The starting design is a nanobody modelled against the bacterial flagellar protein FlbD. Its CDR1, CDR2 and part of CDR3 lie along a target helix, while another stretch of CDR3 pairs with a target strand.

FlbD sequence: MIEVSRLNGKSFVMNCELIRFIESSPDTIITLVGGEKIMVRDSVEEVVQKTIQYRKRLYQEPLDAITAQNGGSRRDG

Starting nanobody: QVQLQESGGGLVQPGSSLRLSCAASGFTGSYYGEHWVRQAPGKGPEWVSIIDVKTGETNYATSVKGRFSISRDNPSKTLYLQMNSLRPEDSAVYYCARELLFYSSGRYYLFLLFYRGQGTQVTVSS

Predicted structure:
């Protein structure tokens, strides 16, 4: 879970594992796996750093389901 | 296309040491952390260790803490895993993995544990 800010400055917490991709145009737009789009004040780099920092804390405990696996060059071929 | 190539595995006795290496090629994205992951036959993948690319900060799974050491040679960008006091339960195929930010067609994709190499087999037999 990471804390991000909407364009109006209101903060909210999101599950960073649901992020499909991020766009910068010119505001940061996060597209979730369900297709929802969220505009945030955070830069692309800030969202990435928050996600990585959250992941580092999880590595302190065994997490059987933490694998965000991408099958190399292409999923399902 | 990113390619990851693991090496340094082998068949050893309990208590032995091995050093694994990982080379990467074709890499054009940004990345932040480098990992080792292992998979024993009939089991799911198990996370082993991380090193932060910028700070050098490391962390380990509790099952290997104190016995394994992750390091990186910054000039060659080669990742290493020094494995000491090996036990039969350490037997697995070992993969290196990356936290990768990939950019394509105006979109950023964050892969939190990207691995696609063949892996290197470590077998510890009594």
């Amino acid at each position: 879970m990471i804390e991000v800010s909407r364009l109006n400055g209101k903060s909210f917490v999101m599950n960073c594992e649901l992020i499909r991709f991020i766009e910068s145009s010119p505001d940061t737009i996060i597209t979730l796996v369900g297709g929802e789009k969220i505009m945030v004040r955070d830069s692309v780099e800030e969202v990435v750093q928050k996600t990585i920092q959250y992941r580092k804390r999880l590595y302190q405990e065994p997490l059987d389901a933490i694998t965000a696996q991408n099958g190399g060059s292409r999923r399902d071929g | 296309q990113v390619q990851l190539q693991e090496s340094g595995g082998g068949l050893v006795q309990p208590g032995s040491s091995l050093r694994l290496s990982c080379a990467a090629s074709g890499f054009t994205g940004s990345y932040y952390g480098e990992h080792w992951v292992r998979q024993a036959p009939g089991k799911g993948p198990e996370w082993v260790s991380i090193i932060d690319v910028k700070t050098g900060e490391t962390n380990y799974a509790t099952s290997v803490k104190g016995r394994f050491s992750i390091s990186r040679d910054n000039p060659s960008k080669t990742l290493y895993l020094q494995m000491n006091s090996l036990r039969p339960e350490d037997s697995a195929v070992y993969y290196c993995a990356r936290e990768l930010l990939f950019y394509s067609s105006g979109r950023y994709y964050l892969f939190l544990l990207f691995y696609r190499g063949q892996g290197t087999q470590v077998t510890v037999s009594s």

Every structure and binding outcome here is computed rather than measured. Numbering runs sequentially along each chain, without an antibody scheme. All changes are in the binder, and each mutant is built from and compared with the parent sequence, the best design so far.

Binder Y32 hydrogen-bonds to target E45 and rests on V48 and I52, while binder L112 lies against target T51 and R55. Could Y32L with L112F cost the binder some grip? Yes, the predicted grip loosens. The mutant cannot be placed reliably, so its contacts offer no explanation.

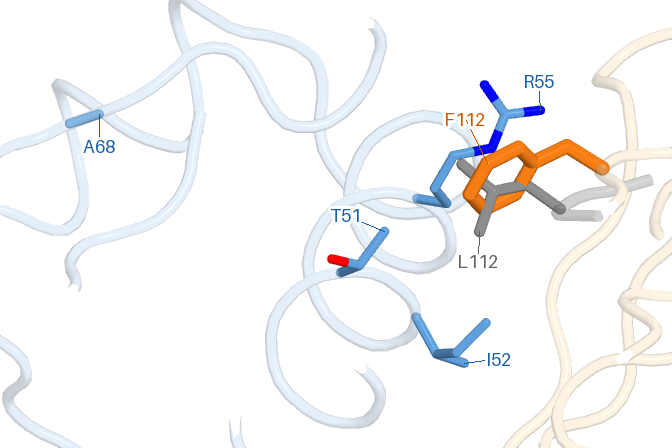
L112F near target T51, I52 and R55, with the old side chain gray, the new one orange and target residues blue. Only one of the repeated predictions is pictured each time, with dashes for its possible hydrogen bonds; the text counts only contacts that most of the models share.

True or false: Y32L alone, replacing that tyrosine beside target E45, binds less tightly than the parent sequence? True, it is predicted to bind less tightly. No dependable pose emerges, but leucine lacks a hydroxyl, so losing the E45 hydrogen bond is a plausible cause.

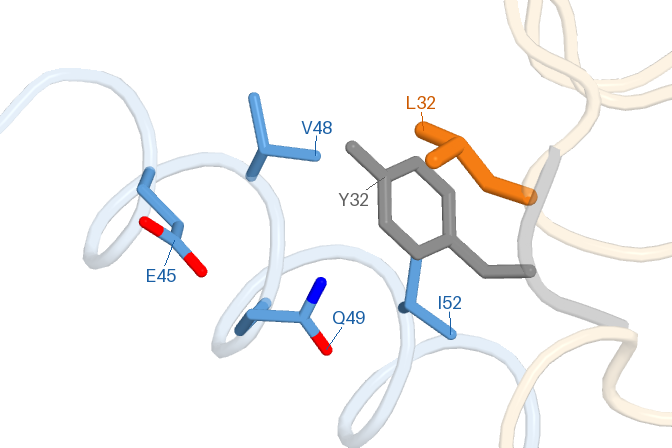
Y32L beside target E45, V48 and I52.

Binder Y108 pairs its backbone with target I22 and contacts I22 and V44, and binder Y109 leans on target F21. What would you expect from Y108I with Y109W? Expect weaker binding, likely. The new contacts are uncertain. Either side chain may fit the strand poorly.

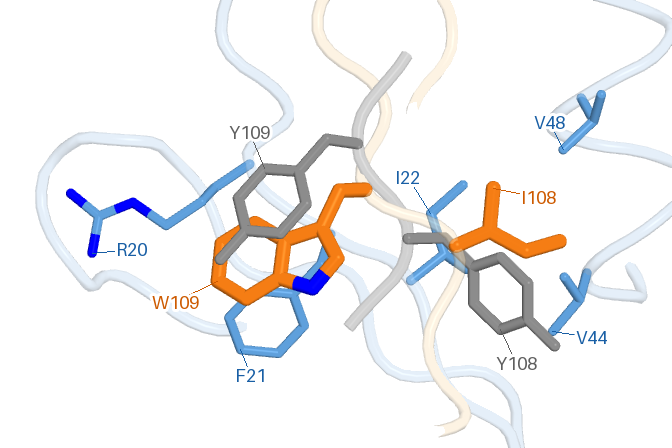
Y108I and Y109W near target F21, I22 and V44.

Binder S104, in CDR3, has no lasting contact with the target. Does S104D bind more tightly than the parent sequence? No, modelled binding is weaker. The pose is uncertain, and contacts do not explain the loss.

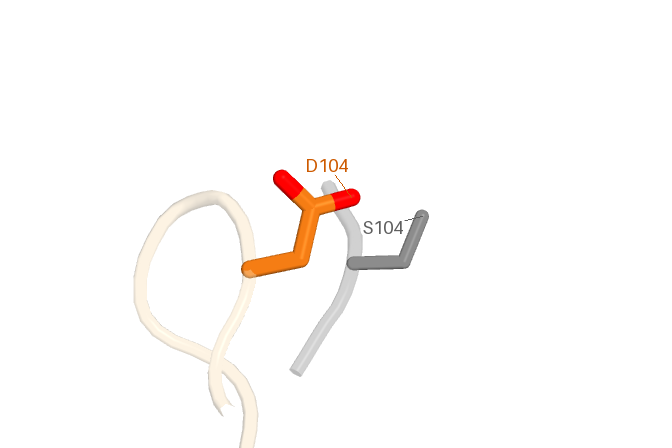
S104D, with no target residue close enough to draw.

Binder R107 lies against target F21 and forms a salt bridge with E23, while binder Y32 bonds to target E45. True or false: Y32I with R107M would outperform the parent sequence? False, it is predicted to underperform. Its placement is unresolved, though neither new side chain could keep the old polar interaction, which may matter.

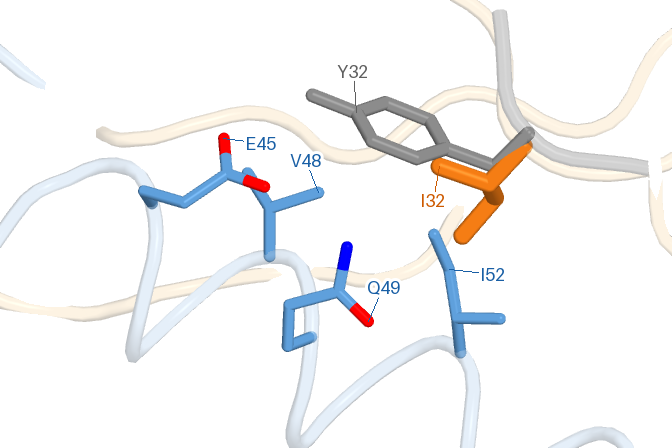
Y32I laid onto the earlier pose, near target E45, V48 and I52.

Binder G29, in CDR1, makes no consistent target contact. Is G29S worth pursuing for binding? No, it is computed to bind worse, and it has no reliable pose. Glycine may allow a loop shape that serine disfavors, but that is a guess.

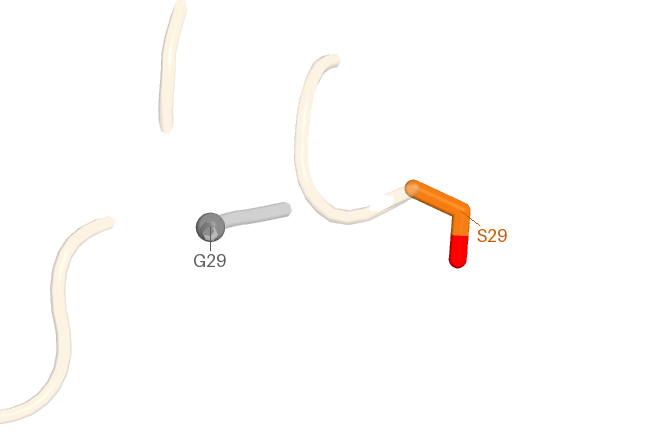
G29S laid onto the earlier pose, with no target residue nearby.

Binder N59, in CDR2, only grazes target Q60. Could N59S weaken the binder's hold? Yes, the modelled hold loosens. The mutant settles into no clear position, and so faint an original contact explains little.

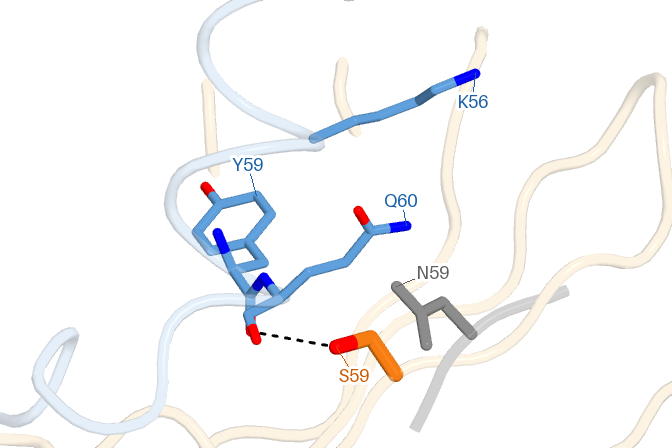
N59S near target K56, Y59 and Q60.

Binder H35 sits against target Y59, whereas binder F114 has no steady partner. True or false: H35E with F114S binds less tightly than the parent sequence? True, according to the prediction, which leaves the pose in doubt. A charge beside the target ring could be costly, as could removing an aromatic group from CDR3.

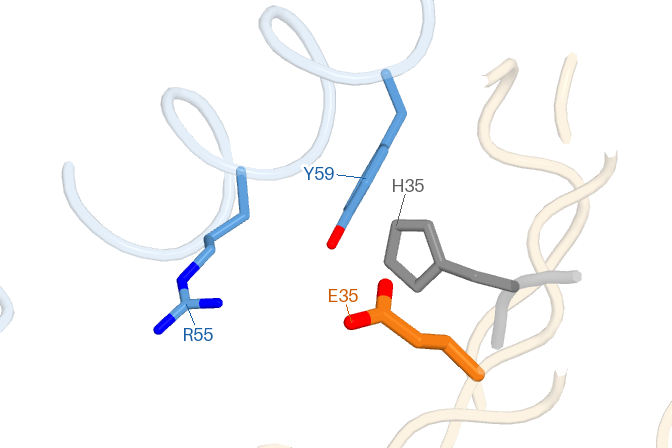
H35E near target R55 and Y59.

In CDR3, F111 brushes target N70, and L113 brushes target R55, T67 and A68. What should happen with F111W and L113F together? Expect weaker binding, probably. With no trustworthy pose, crowding by the larger side chains is only a possibility.

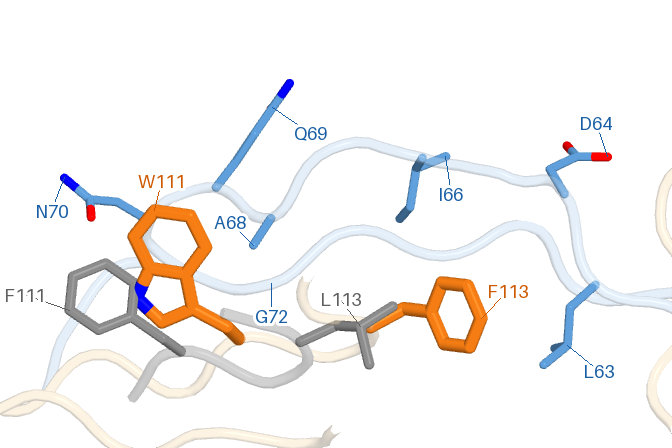
F111W and L113F near target I66, A68 and N70.

Binder R107 supplies the positive charge facing target E23. Does R107I bind more tightly than the parent sequence? No, predicted binding is weaker. The new contacts are unknown, but neither isoleucine nor the earlier methionine can form a salt bridge, which suggests that the charge is useful.

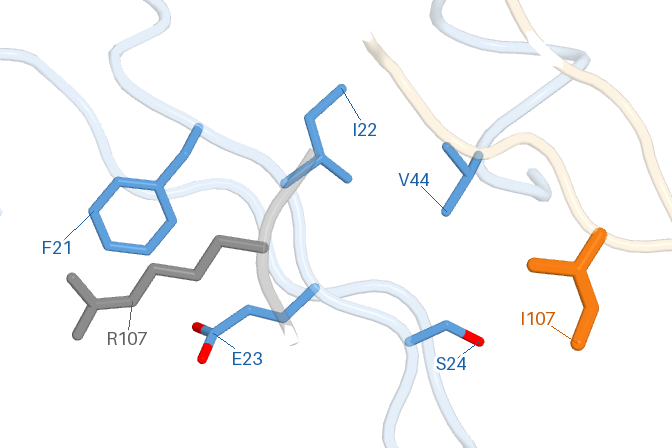
R107I laid onto the earlier pose, near target F21, I22 and E23.

Binder G33, in CDR1, makes no stable contact, and binder L112 touches target T51 and R55. True or false: G33L with L112F would outperform the parent sequence? True, it is predicted to do so by a wide margin, and it becomes the parent sequence.

Binder L33 now rests on target R55 and K56, while binder F112 keeps the old leucine's partners and adds target E17. The pose shifts, so binder E57 forms a salt bridge with target K56, binder N59 hydrogen-bonds to the backbone of target Y59, and binder E99 meets target R55. Binder Y32 loses its bond to target E45, and binder L110 leaves target T51. The added bulk probably fills space along the nonpolar stems of the target's arginine and lysine, though neither change can be credited alone.

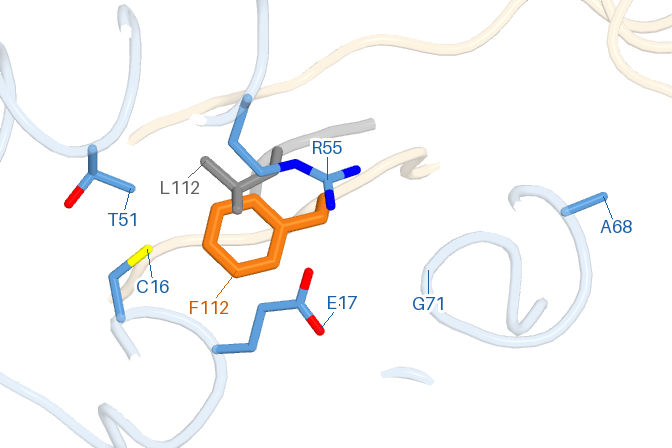
L112F among target C16, E17, T51 and R55.

In CDR2, I50 touches target Y59 and E57 pairs with target K56. Is I50T with E57K worth pursuing? No, it is predicted to bind worse. T50 still touches target Y59, but K57 merely grazes target Q60. Binder L33, N59 and E99 gain contacts with target Y59, although N59 loses its backbone hydrogen bond there. Reversing the charge near target K56 is a likely cost.

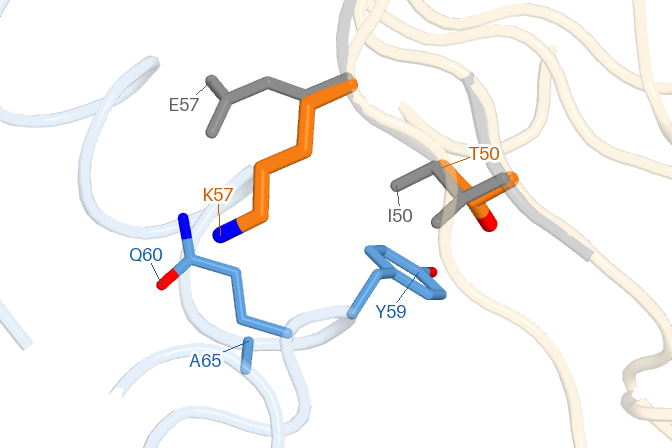
I50T and E57K near target Y59 and Q60, with the old binder laid onto the new pose.

Binder N59 bonds to the backbone of target Y59, and binder Y109 lies on target F21. Could N59L with Y109I cost some grip? Yes, the predicted grip loosens greatly. L59 touches target Q60 and I109 stays on F21, but the pose moves. Binder L110 gains a backbone bond with target R20, while binder L33 and Y108 stop packing against target R55 and I22, respectively. Both the lost amide and the lost ring may contribute.

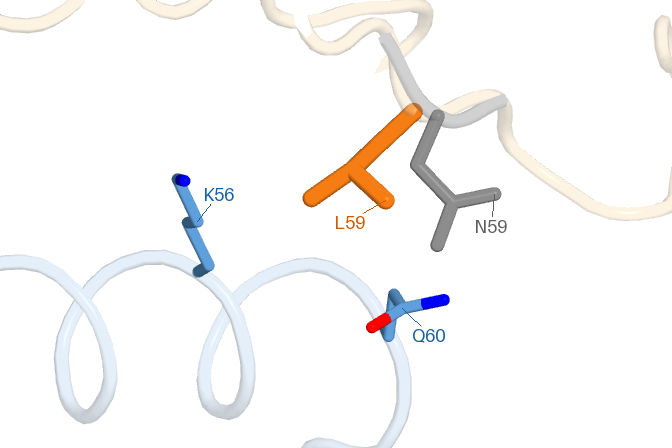
N59L near target K56 and Q60, with the old binder laid onto the new pose.

True or false: Y109F, which removes the hydroxyl from the ring on target F21, binds less tightly than the parent sequence? False, computed binding is roughly equal, and the change is not kept. F109 still contacts F21, so the hydroxyl seems dispensable.

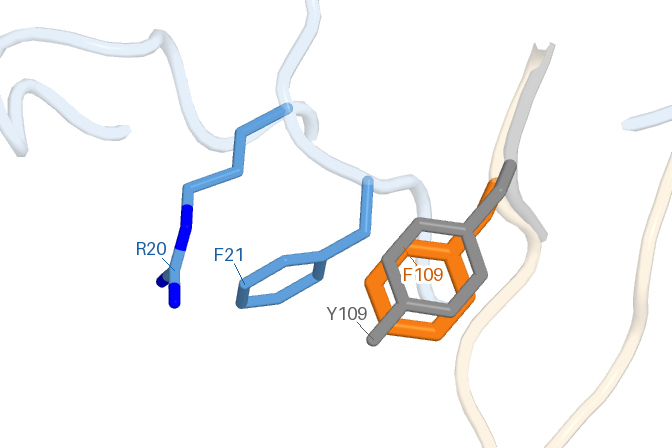
Y109F beside target R20 and F21.

Binder Y32 now rests on target I52, and binder Y108 holds target I22 and V44. What would you expect from Y32N with Y108H? Expect much weaker binding. No reliable pose is found. Both changes put smaller polar groups where the target is hydrophobic, a plausible cause, but their effects cannot be separated.

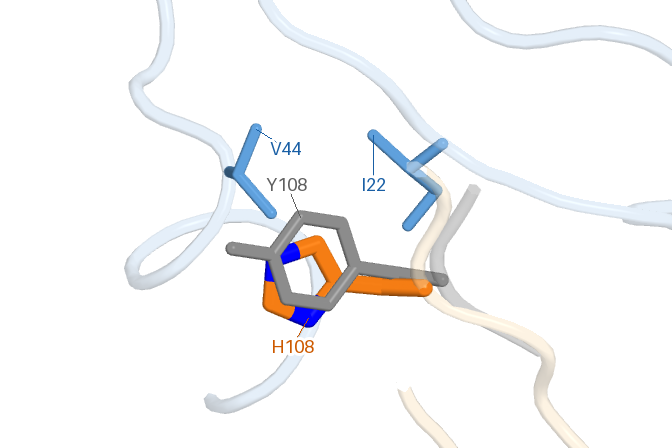
Y108H beside target I22 and V44.

With binder Y32 touching target I52, does Y32L bind more tightly than the current parent sequence? Yes, it is predicted to bind more tightly, and the change is kept. L32 contacts both target V48 and I52, while binder E99 no longer packs against target R55. The same change hurt the starting design. Here the bond to target E45 is already gone, so leucine probably gains a hydrophobic fit with little to give up.

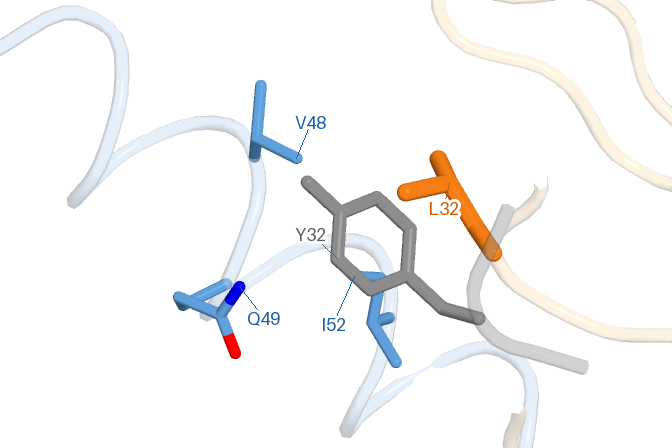
Y32L beside target V48, Q49 and I52.

The best design overall carries Y32L, G33L and L112F. Its interface is modelled with confidence, and it is predicted to bind far better than the start.

Final nanobody: QVQLQESGGGLVQPGSSLRLSCAASGFTGSYLLEHWVRQAPGKGPEWVSIIDVKTGETNYATSVKGRFSISRDNPSKTLYLQMNSLRPEDSAVYYCARELLFYSSGRYYLFFLFYRGQGTQVTVSS

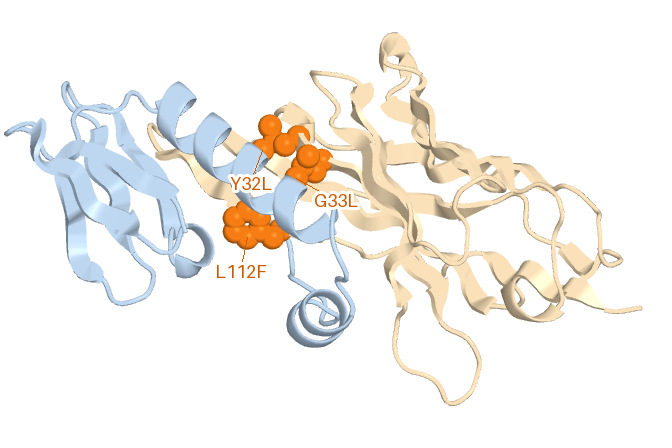
The final complex, with the target pale blue, the binder pale orange and the changed side chains as orange spheres.

Along the FlbD helix, the predictions favor hydrophobic bulk: binder L33 against target I52, R55 and K56, together with binder F112 against target C16, E17, T51 and R55. With that pair present, they favor leucine at binder position 32. Binder H35, W47 and I50 surround target Y59, and binder N59 bonds to its backbone. Acidic side chains meet the helix's positive charges, with binder D52 and E57 at target K56 and binder E99 at target R55.

At the target strand, the predictions favor binder R107 opposite E23, tyrosine at binder position 108, and either tyrosine or phenylalanine at 109. They disfavor mutants that remove or reverse paired charges, or that put small polar groups on hydrophobic patches. They also favor judging each change in its current setting, since a shifted pose can alter which side chain suits a position.